Engineer: The target is gamma-glutamylcyclotransferase from Turicibacter, whose enzyme family releases 5-oxoproline from gamma-glutamyl compounds. The binder is an 81-residue minibinder.
Target sequence: MLTHQENELPIFVYGTLMLGERNYIDILHENLEHHEAASVKGELYYYRKEDYPALADGIHTVKGQLFYVKNLDKVLPPLDVIEGYIAPNHPENMYDRKILDVKTASGEIKKAYAYVINPRLIELEPNEFSLMETRCWKTFKG
Starting binder sequence: SEREEEKQAILQRFGQLVGRRDRRVGAILYMALSRYVDEHDLDLEEVEELIERMRDIIESHGPEELGRFTVADIEALLDAQ

Folding the sequences together gives this model.
Amino acid sequence: MLTHQENELPIFVYGTLMLGERNYIDILHENLEHHEAASVKGELYYYRKEDYPALADGIHTVKGQLFYVKNLDKVLPPLDVIEGYIAPNHPENMYDRKILDVKTASGEIKKAYAYVINPRLIELEPNEFSLMETRCWKTFKG
Amino acid sequence: SEREEEKQAILQRFGQLVGRRDRRVGAILYMALSRYVDEHDLDLEEVEELIERMRDIIESHGPEELGRFTVADIEALLDAQ
């Protein structure tokens, strides 16, 4: 259940949820009010097994999009399913849903939801992850 | 409401269980079931029955075929039952 304040946060997407990508699902499209280019401090890996990116902690700039959506309480549950986020701190989470500082196209810093790889997955399957030196999913996949 | 949240939690849990094999399929099933529940104003008991019907659909289709389904495809299968 989202608090009132949390129900108004945008979503930072950096992979298959971005506009034009394979997991940009109808519930996002139907509720997307606007979007802009954005970035976060971190690191970006290619997750071979799943054929999509993984955002992790780091000092580099990871490029993505900031989605401003209505009805966030209806939008987040199917995204949680896509990203394998079961519950806060659940040991079987593939990705954790976190609130991060996101830098907008104008340079403003905003809080946003983002899905961050559970570092346990990298520890358990290190050969499934390779560094994306461009830190940009769209550039990586062509 | 509290009852609406309960129904959505049940559907999301089901989507997560299916999603362990194919996360896109899990999300598609969650969205289709959620829309069906809203459109038909189902109560909790009817939601549980709907999940059993969806389990039958999953069992009658192969994983490759399920992976191609859209939300609309799932809704059509539910309506056909």
What does the target site look like?

Analyst: It mixes greasy and charged patches. The target's Pro77, Pro78, Val81 and Ile82 form a mostly nonpolar surface, with Ile25 and Ile27 nearby. Around it sit acidic Glu50 and Glu92, and basic Lys74. The binder lays its first two helices across this site. The structures are modelled and every outcome here is computed; no laboratory measurement of affinity supports either.

Engineer: The starting design is the first baseline. The first step combines two mutations on binder helix 2, Arg23Met and Arg24Leu. What do the arginines do?

Analyst: Binder Arg23 forms a salt bridge with target Glu50, hydrogen-bonds to the Tyr52 side chain and the Ile82 backbone, and packs against Tyr52, Ile82 and Met94. Binder Arg24 only grazes target Arg22 and Asn23. Together, the mutations are expected to hurt, so the baseline stays. Neither new side chain is placed reliably. Methionine cannot replace arginine's charge opposite Glu50, a likely factor, but the pair doesn't isolate it.

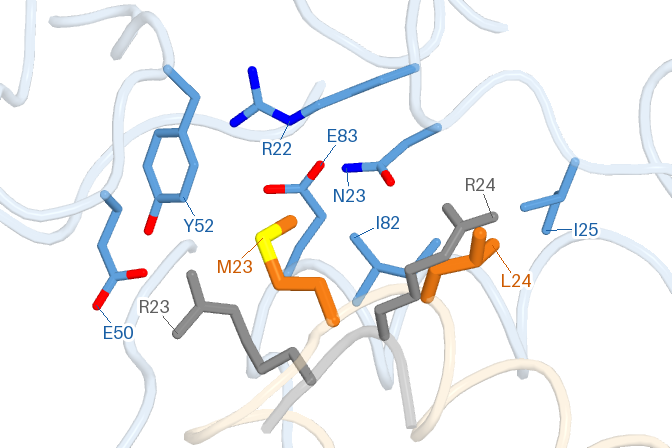
Binder mutations Arg23Met and Arg24Leu, with old side chains in gray, new ones in orange and target residues including Glu50, Tyr52 and Ile82 in blue. The close-ups each come from a single predicted structure, whose polar contacts are dashed; a bond that most other predictions lack is treated as absent in the text.

Engineer: Next come Gln16Asp on helix 1 and Arg23Glu on helix 2. What is at stake?

Analyst: Binder Gln16 packs on target Val81 and Ile86 and hydrogen-bonds to the Tyr85 backbone; Arg23 has the contacts just described. Predicted binding is reduced, and the baseline is kept. The model gives no dependable position for either replacement. Both add negative charge near an acidic part of the target, so repulsion is a plausible cause, though the two effects can't be separated.

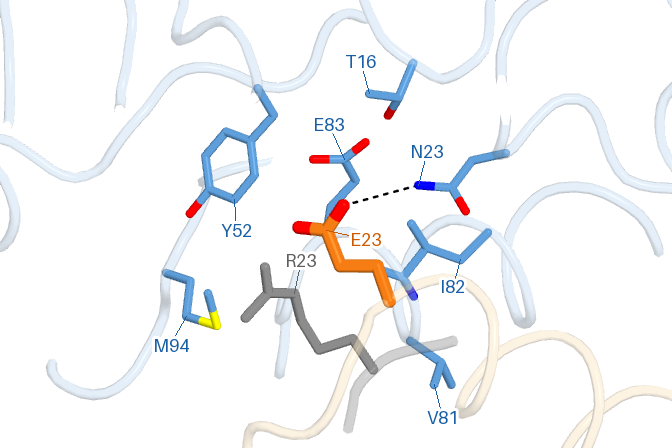
Binder mutation Arg23Glu, shown with target residues including Tyr52, Val81, Ile82 and Met94.

Engineer: What if the positive charge stays, with Arg23Lys alone?

Analyst: That tests whether arginine itself is needed for the links to target Glu50, Tyr52, Ile82 and Met94. Predicted binding is essentially unchanged, and the baseline isn't replaced. Lys23 keeps the hydrogen bonds to Tyr52 and the Ile82 backbone but loses the salt bridge with Glu50 and the packing on Met94. Elsewhere, binder Arg13 gains a salt bridge with target Glu92, while Gln12, Gln16 and Ala27 each lose some packing. The retained positive charge may explain why lysine is tolerated.

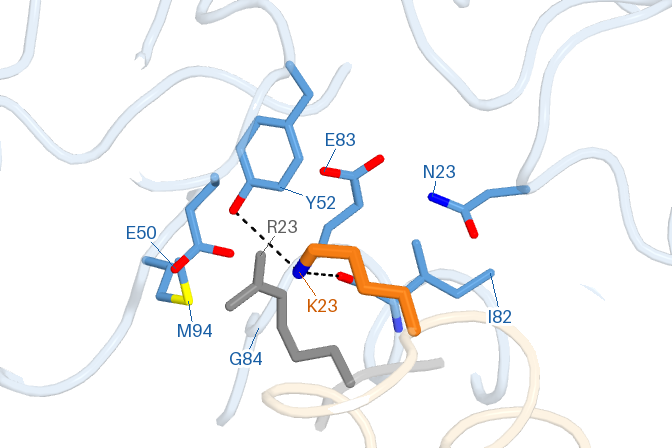
Binder mutation Arg23Lys beside target residues including Glu50, Tyr52, Ile82 and Met94.

Engineer: The following step pairs Ala27Val with Asp38Asn, both on helix 2.

Analyst: Binder Ala27 packs on target Val81 and Ile82, while Asp38 forms a salt bridge with Lys74. This pair is expected to hurt, leaving the baseline in place. Neither new side chain has a trustworthy position. Asparagine lacks the charge that attracts Lys74, and valine is bulkier than alanine; either could contribute.

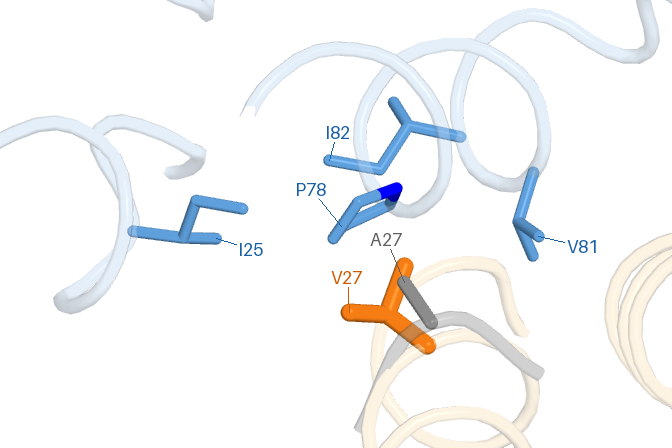
Binder mutation Ala27Val near target residues Ile25, Pro78, Val81 and Ile82.

Engineer: Now Gln16His with Asp38Glu. The second keeps its acid; what about the first?

Analyst: Gln16 offers packing on target Val81 and Ile86 plus the hydrogen bond to the Tyr85 backbone, and Asp38 pairs with Lys74. Predicted binding is greatly improved, and both mutations enter the new baseline. His16 keeps all of Gln16's contacts and adds packing on Gly84. Glu38 sits only loosely by Lys74, while binder Gln12 gains a hydrogen bond to the Pro77 backbone. Histidine's aromatic ring may suit this mixed surface, but the credit can't be divided.

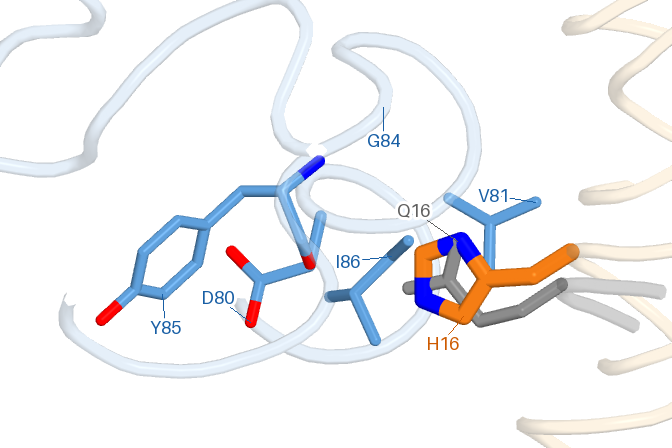
Binder mutation Gln16His with target residues Asp80, Val81, Gly84, Tyr85 and Ile86.

Engineer: From that baseline, the next step makes His16Leu and Ala27Val together.

Analyst: His16 now packs on target Val81, Gly84 and Ile86 and bonds to the Tyr85 backbone; Ala27 packs on Pro78, Val81 and Ile82. The combination is expected to hurt badly, so the baseline holds. Leu16 keeps the packing but not the hydrogen bond, which a nonpolar side chain cannot make. Val27 no longer packs on Val81, though binder Tyr30 now does. The lost hydrogen bond may matter, but this step alone can't assign blame.

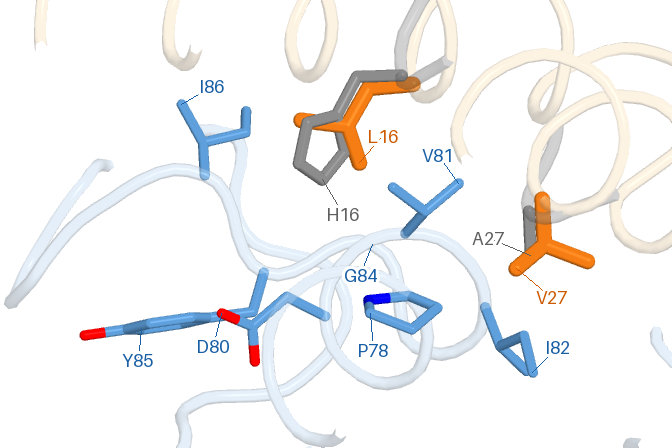
Binder mutations His16Leu and Ala27Val near target residues including Pro78, Val81, Ile82, Tyr85 and Ile86.

Engineer: What about a single mutation at the quieter position, Arg24Asn?

Analyst: Binder Arg24 makes only slight contact with target Arg22 and Asn23. Even so, predicted binding is reduced, and the baseline remains. Asn24 lies near Asn23 and Ile25 without firm contact. A short polar side chain probably gains little beside Ile25, but the contacts don't fully explain the loss.

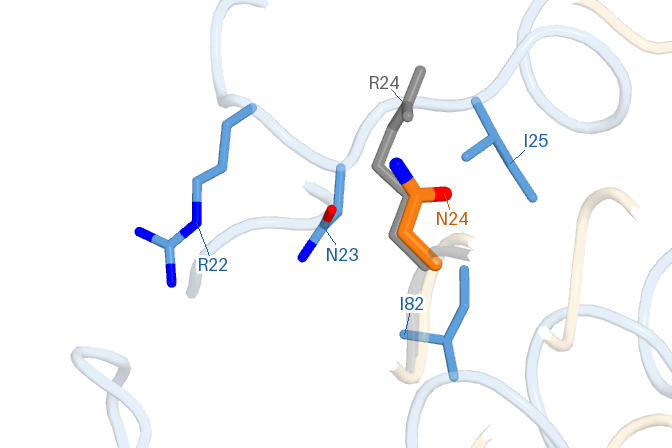
Binder mutation Arg24Asn beside target residues Arg22, Asn23, Ile25 and Ile82.

Engineer: And Arg24Pro, at the same place?

Analyst: The same light touches on target Arg22 and Asn23 are at risk, but proline also affects the helix. This mutation is expected to hurt; the baseline doesn't move. Pro24 just brushes Asn23. Proline often disfavors helices, so strain in the binder is a possible reason.

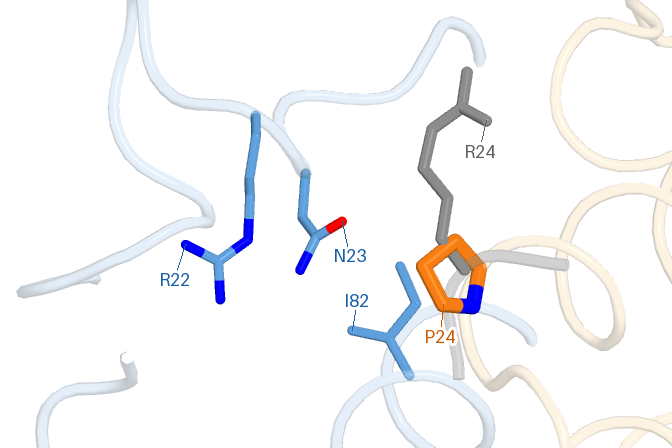
Binder mutation Arg24Pro with target residues Arg22, Asn23 and Ile82.

Engineer: Next, Gly15Met on helix 1 is joined by Arg24Lys on helix 2.

Analyst: Binder Gly15 sits close to target Val81 with little real contact, and Arg24 is equally light on Arg22 and Asn23. Predicted binding is strongly reduced, so the baseline is retained. Yet Lys24 gains a hydrogen bond to the Arg22 backbone and packing on Ile25, while Met15 still has only marginal contact with Val81. The contacts don't explain the drop. Methionine's extra bulk at position 15 is one suspect, but it isn't isolated.

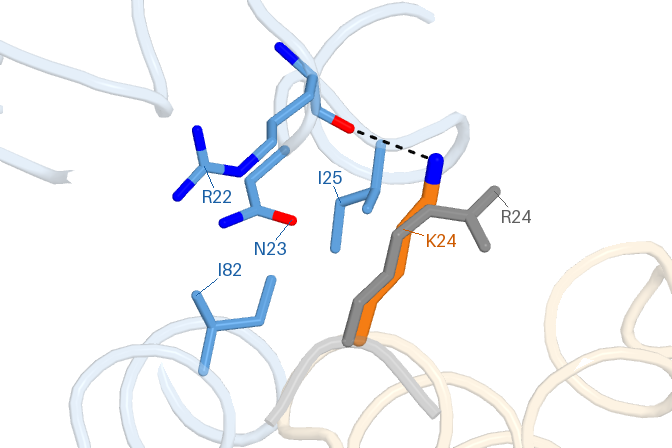
Binder mutation Arg24Lys near target residues Arg22, Asn23, Ile25 and Ile82.

Engineer: His16Leu returns, this time with Arg20Lys, also on helix 1.

Analyst: His16 supplies its packing and the hydrogen bond to the target's Tyr85 backbone, and Arg20 forms a salt bridge with Glu92. Predicted binding is reduced, and the baseline survives. Leu16 again keeps the packing without the hydrogen bond, while Lys20 has no stable contact with the target. Losing two polar links probably costs something, in proportions this step can't reveal.

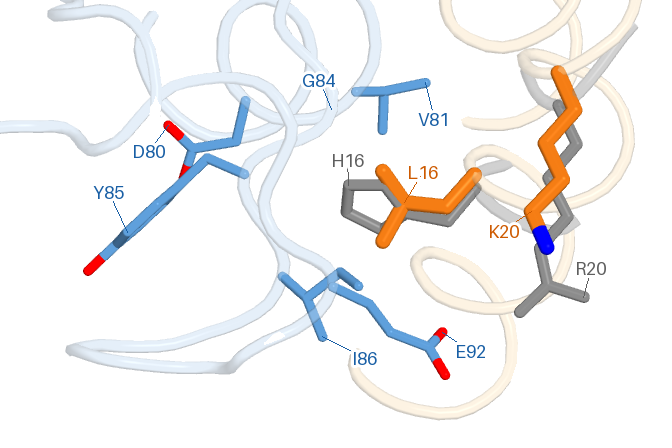
Binder mutations His16Leu and Arg20Lys beside target residues including Val81, Tyr85, Ile86 and Glu92.

Engineer: Can Ala27Val be judged on its own?

Analyst: Yes, this step isolates it. Ala27 packs on target Pro78, Val81 and Ile82. The mutation is expected to hurt badly, and the baseline stands. Val27 touches the same three residues, so the contact list doesn't explain the result. Crowding from the larger side chain is a reasonable guess, no more.

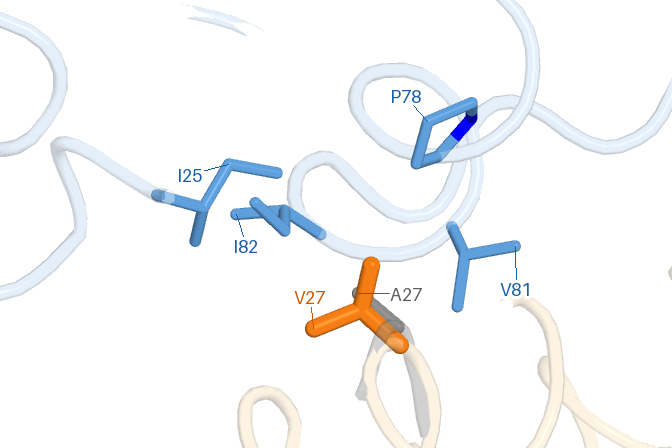
Binder mutation Ala27Val, alone, with target residues Ile25, Pro78, Val81 and Ile82.

Engineer: Then Met31Gln, further along helix 2?

Analyst: Met31 packs on target Ile25, Ile27 and Pro78. Replacing it leaves predicted binding reduced, so the baseline is unaltered. Gln31 packs only on Ile27, adding a hydrogen bond to that residue's backbone; binder His16 also loses its packing on Gly84. A polar side chain is likely a poorer match for this greasy patch.

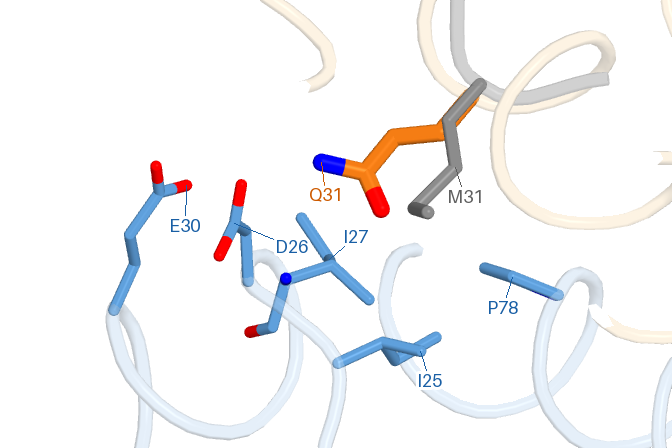
Binder mutation Met31Gln near target residues including Ile25, Ile27 and Pro78.

Engineer: Gly26Tyr puts a large aromatic ring on helix 2. Is there anything for it to replace?

Analyst: Very little: Gly26 only skims target Val81. The mutation is expected to hurt severely, and the baseline is unchanged. Tyr26 has no reliable modelled position. The jump in size from glycine may simply be too much for this close-packed spot.

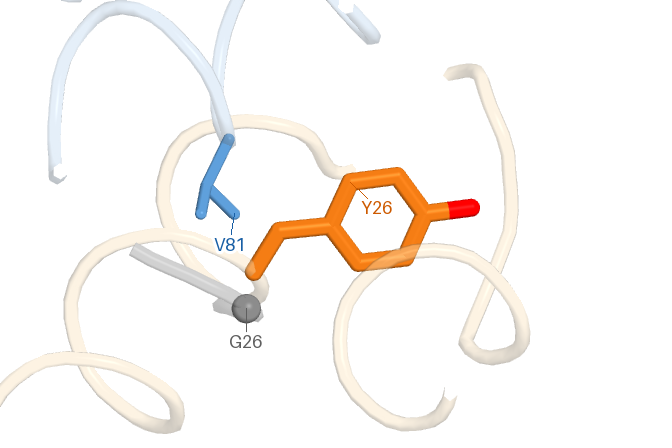
Binder mutation Gly26Tyr beside target residue Val81.

Engineer: Back to position 24, with Arg24Met alone.

Analyst: Arg24 still has only its faint contacts with target Arg22 and Asn23. Here predicted binding is improved, and Met24 joins the baseline. It packs on Asn23, Ile25 and Ile82. A flexible nonpolar side chain plausibly suits the two isoleucines better than a charged one.

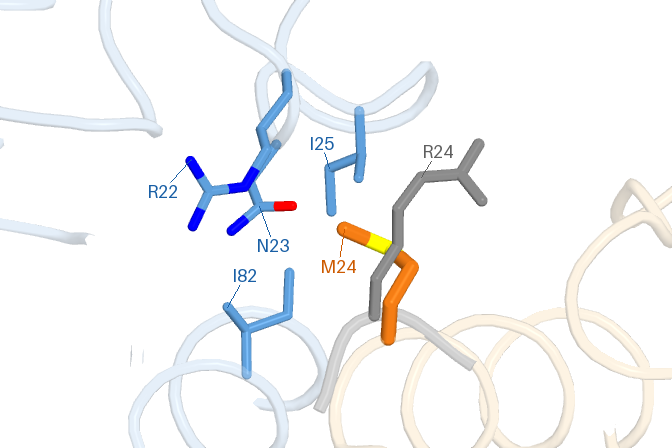
Binder mutation Arg24Met with target residues Arg22, Asn23, Ile25 and Ile82.

Engineer: With Met24 in place, the next pair is on helix 1: Gln12Leu and Gly15Ala.

Analyst: Gln12 packs on target Pro77 and hydrogen-bonds to its backbone; Gly15 is barely in reach of Val81. The pair is expected to help, and both mutations carry forward. Leu12 keeps the packing but gives up the hydrogen bond, Ala15 remains at the edge of Val81, and binder Arg23 stops packing on Tyr52. Leucine's nonpolar match to proline may outweigh the lost bond, although Ala15 could share the credit.

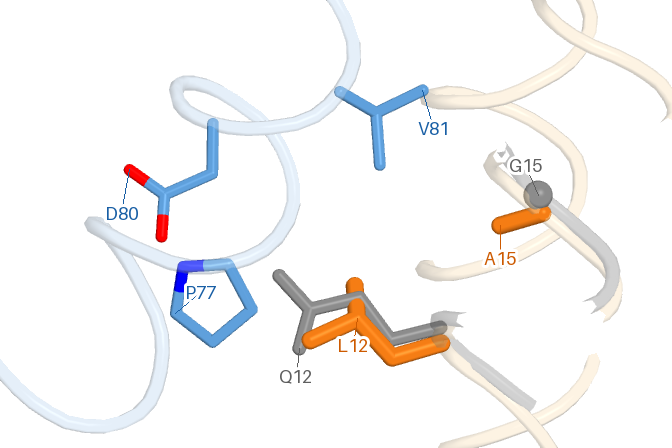
Binder mutations Gln12Leu and Gly15Ala near target residues Pro77, Asp80 and Val81.

Engineer: What happens with Arg23Ile and Ala27Gly on that baseline?

Analyst: Arg23 holds target Glu50, Tyr52, Ile82 and Met94, and Ala27 packs on Pro78, Val81 and Ile82. Predicted binding is much reduced, so the baseline persists. Neither new residue is confidently placed. Isoleucine removes the charge facing Glu50, and glycine removes a packing side chain; both losses could count.

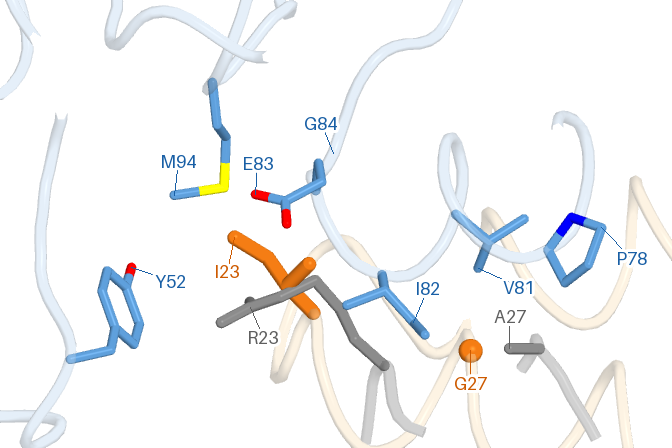
Binder mutations Arg23Ile and Ala27Gly beside target residues including Tyr52, Pro78, Val81, Ile82 and Met94.

Engineer: And two larger side chains, Leu12Phe with Ala27Ile?

Analyst: Leu12 packs on target Pro77, and Ala27 on Pro78, Val81 and Ile82. The double mutation is expected to hurt badly; the baseline is not replaced. The model can't settle either side chain. Excess bulk is a likely problem, but how much belongs to each position is unknown.

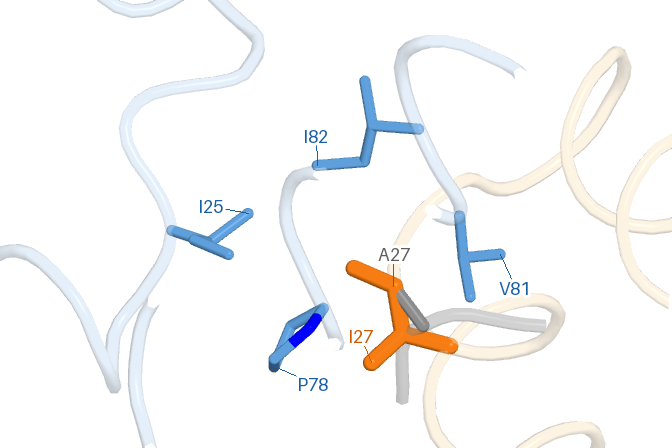
Binder mutation Ala27Ile near target residues Ile25, Pro78, Val81 and Ile82.

Engineer: Now Arg23Phe with Met24Thr.

Analyst: Arg23 brings its salt bridge to target Glu50 and hydrogen bonds to Tyr52 and the Ile82 backbone, while Met24 packs on Asn23, Ile25 and Ile82. Predicted binding falls sharply, and the baseline is kept. Phe23 packs on Val81, Ile82, Gly84 and Met94, but Thr24 merely grazes Asn23. Phe23's packing evidently doesn't make up for the lost polar links and Met24 contacts, though their shares remain unclear.

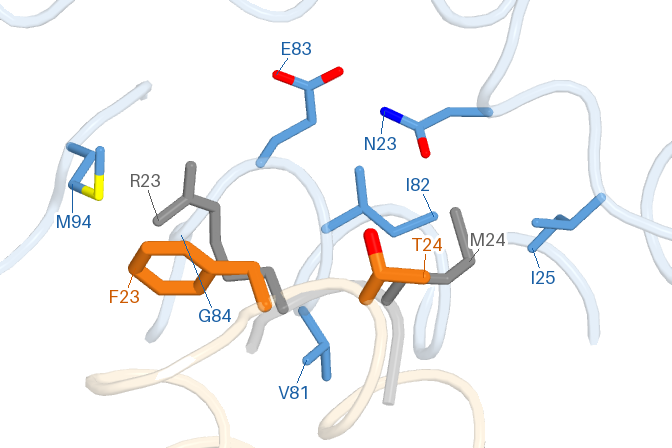
Binder mutations Arg23Phe and Met24Thr with target residues including Asn23, Ile25, Val81, Ile82 and Met94.

Engineer: Which design is the overall best?

Analyst: The baseline carrying Gln12Leu, Gly15Ala, Gln16His, Arg24Met and Asp38Glu. Its predicted binding is far better than the starting design's, and its modelled interface is confident, with Glu38 now in a salt bridge with target Lys74.
Final binder sequence: SEREEEKQAILLRFAHLVGRRDRMVGAILYMALSRYVEEHDLDLEEVEELIERMRDIIESHGPEELGRFTVADIEALLDAQ

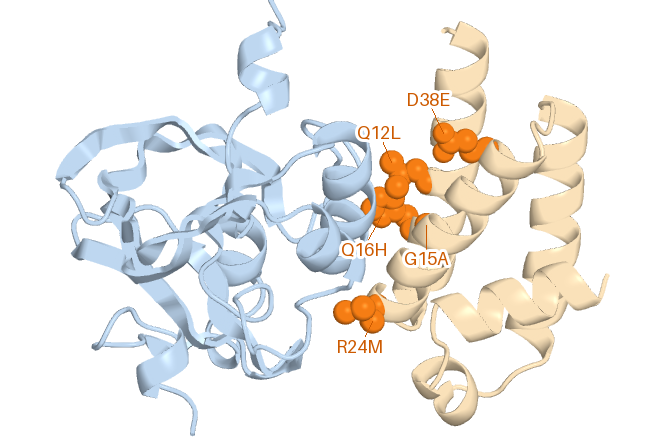
The whole final complex, with the target in pale blue, the binder in pale orange and the side chains that differ from the start as orange spheres.

Engineer: So what does this target want from a binder?

Analyst: The predictions favor a nonpolar core with charged contacts around it. At binder position 24, methionine suits target Ile25 and Ile82; asparagine and proline each do worse alone. Met31 serves the neighboring greasy patch better than glutamine. Leucine at 12 looks suitable against Pro77, though it arrived with Ala15.

Position 27 favors alanine: valine alone is strongly unfavorable, and isoleucine and glycine fail in pairs. Position 26 favors glycine over tyrosine.

Position 23 wants a positive charge near Glu50. Lysine matches arginine there, while methionine, glutamate, isoleucine and phenylalanine all lose, though always alongside another mutation. His16 seems valuable for combining packing with a hydrogen bond to the Tyr85 backbone, but it came with Glu38, and leucine was tried only in pairs. Arg20 facing Glu92 and an acid at 38 facing Lys74 make chemical sense, though neither is proven by a single mutation.

What to avoid, then, is bulk at 26 and 27, polar replacements at 24 and 31, and probably negative charge at 16 and 23. Contact counts alone are a poor guide: Val27 keeps every listed contact of Ala27 and is still predicted to bind far worse.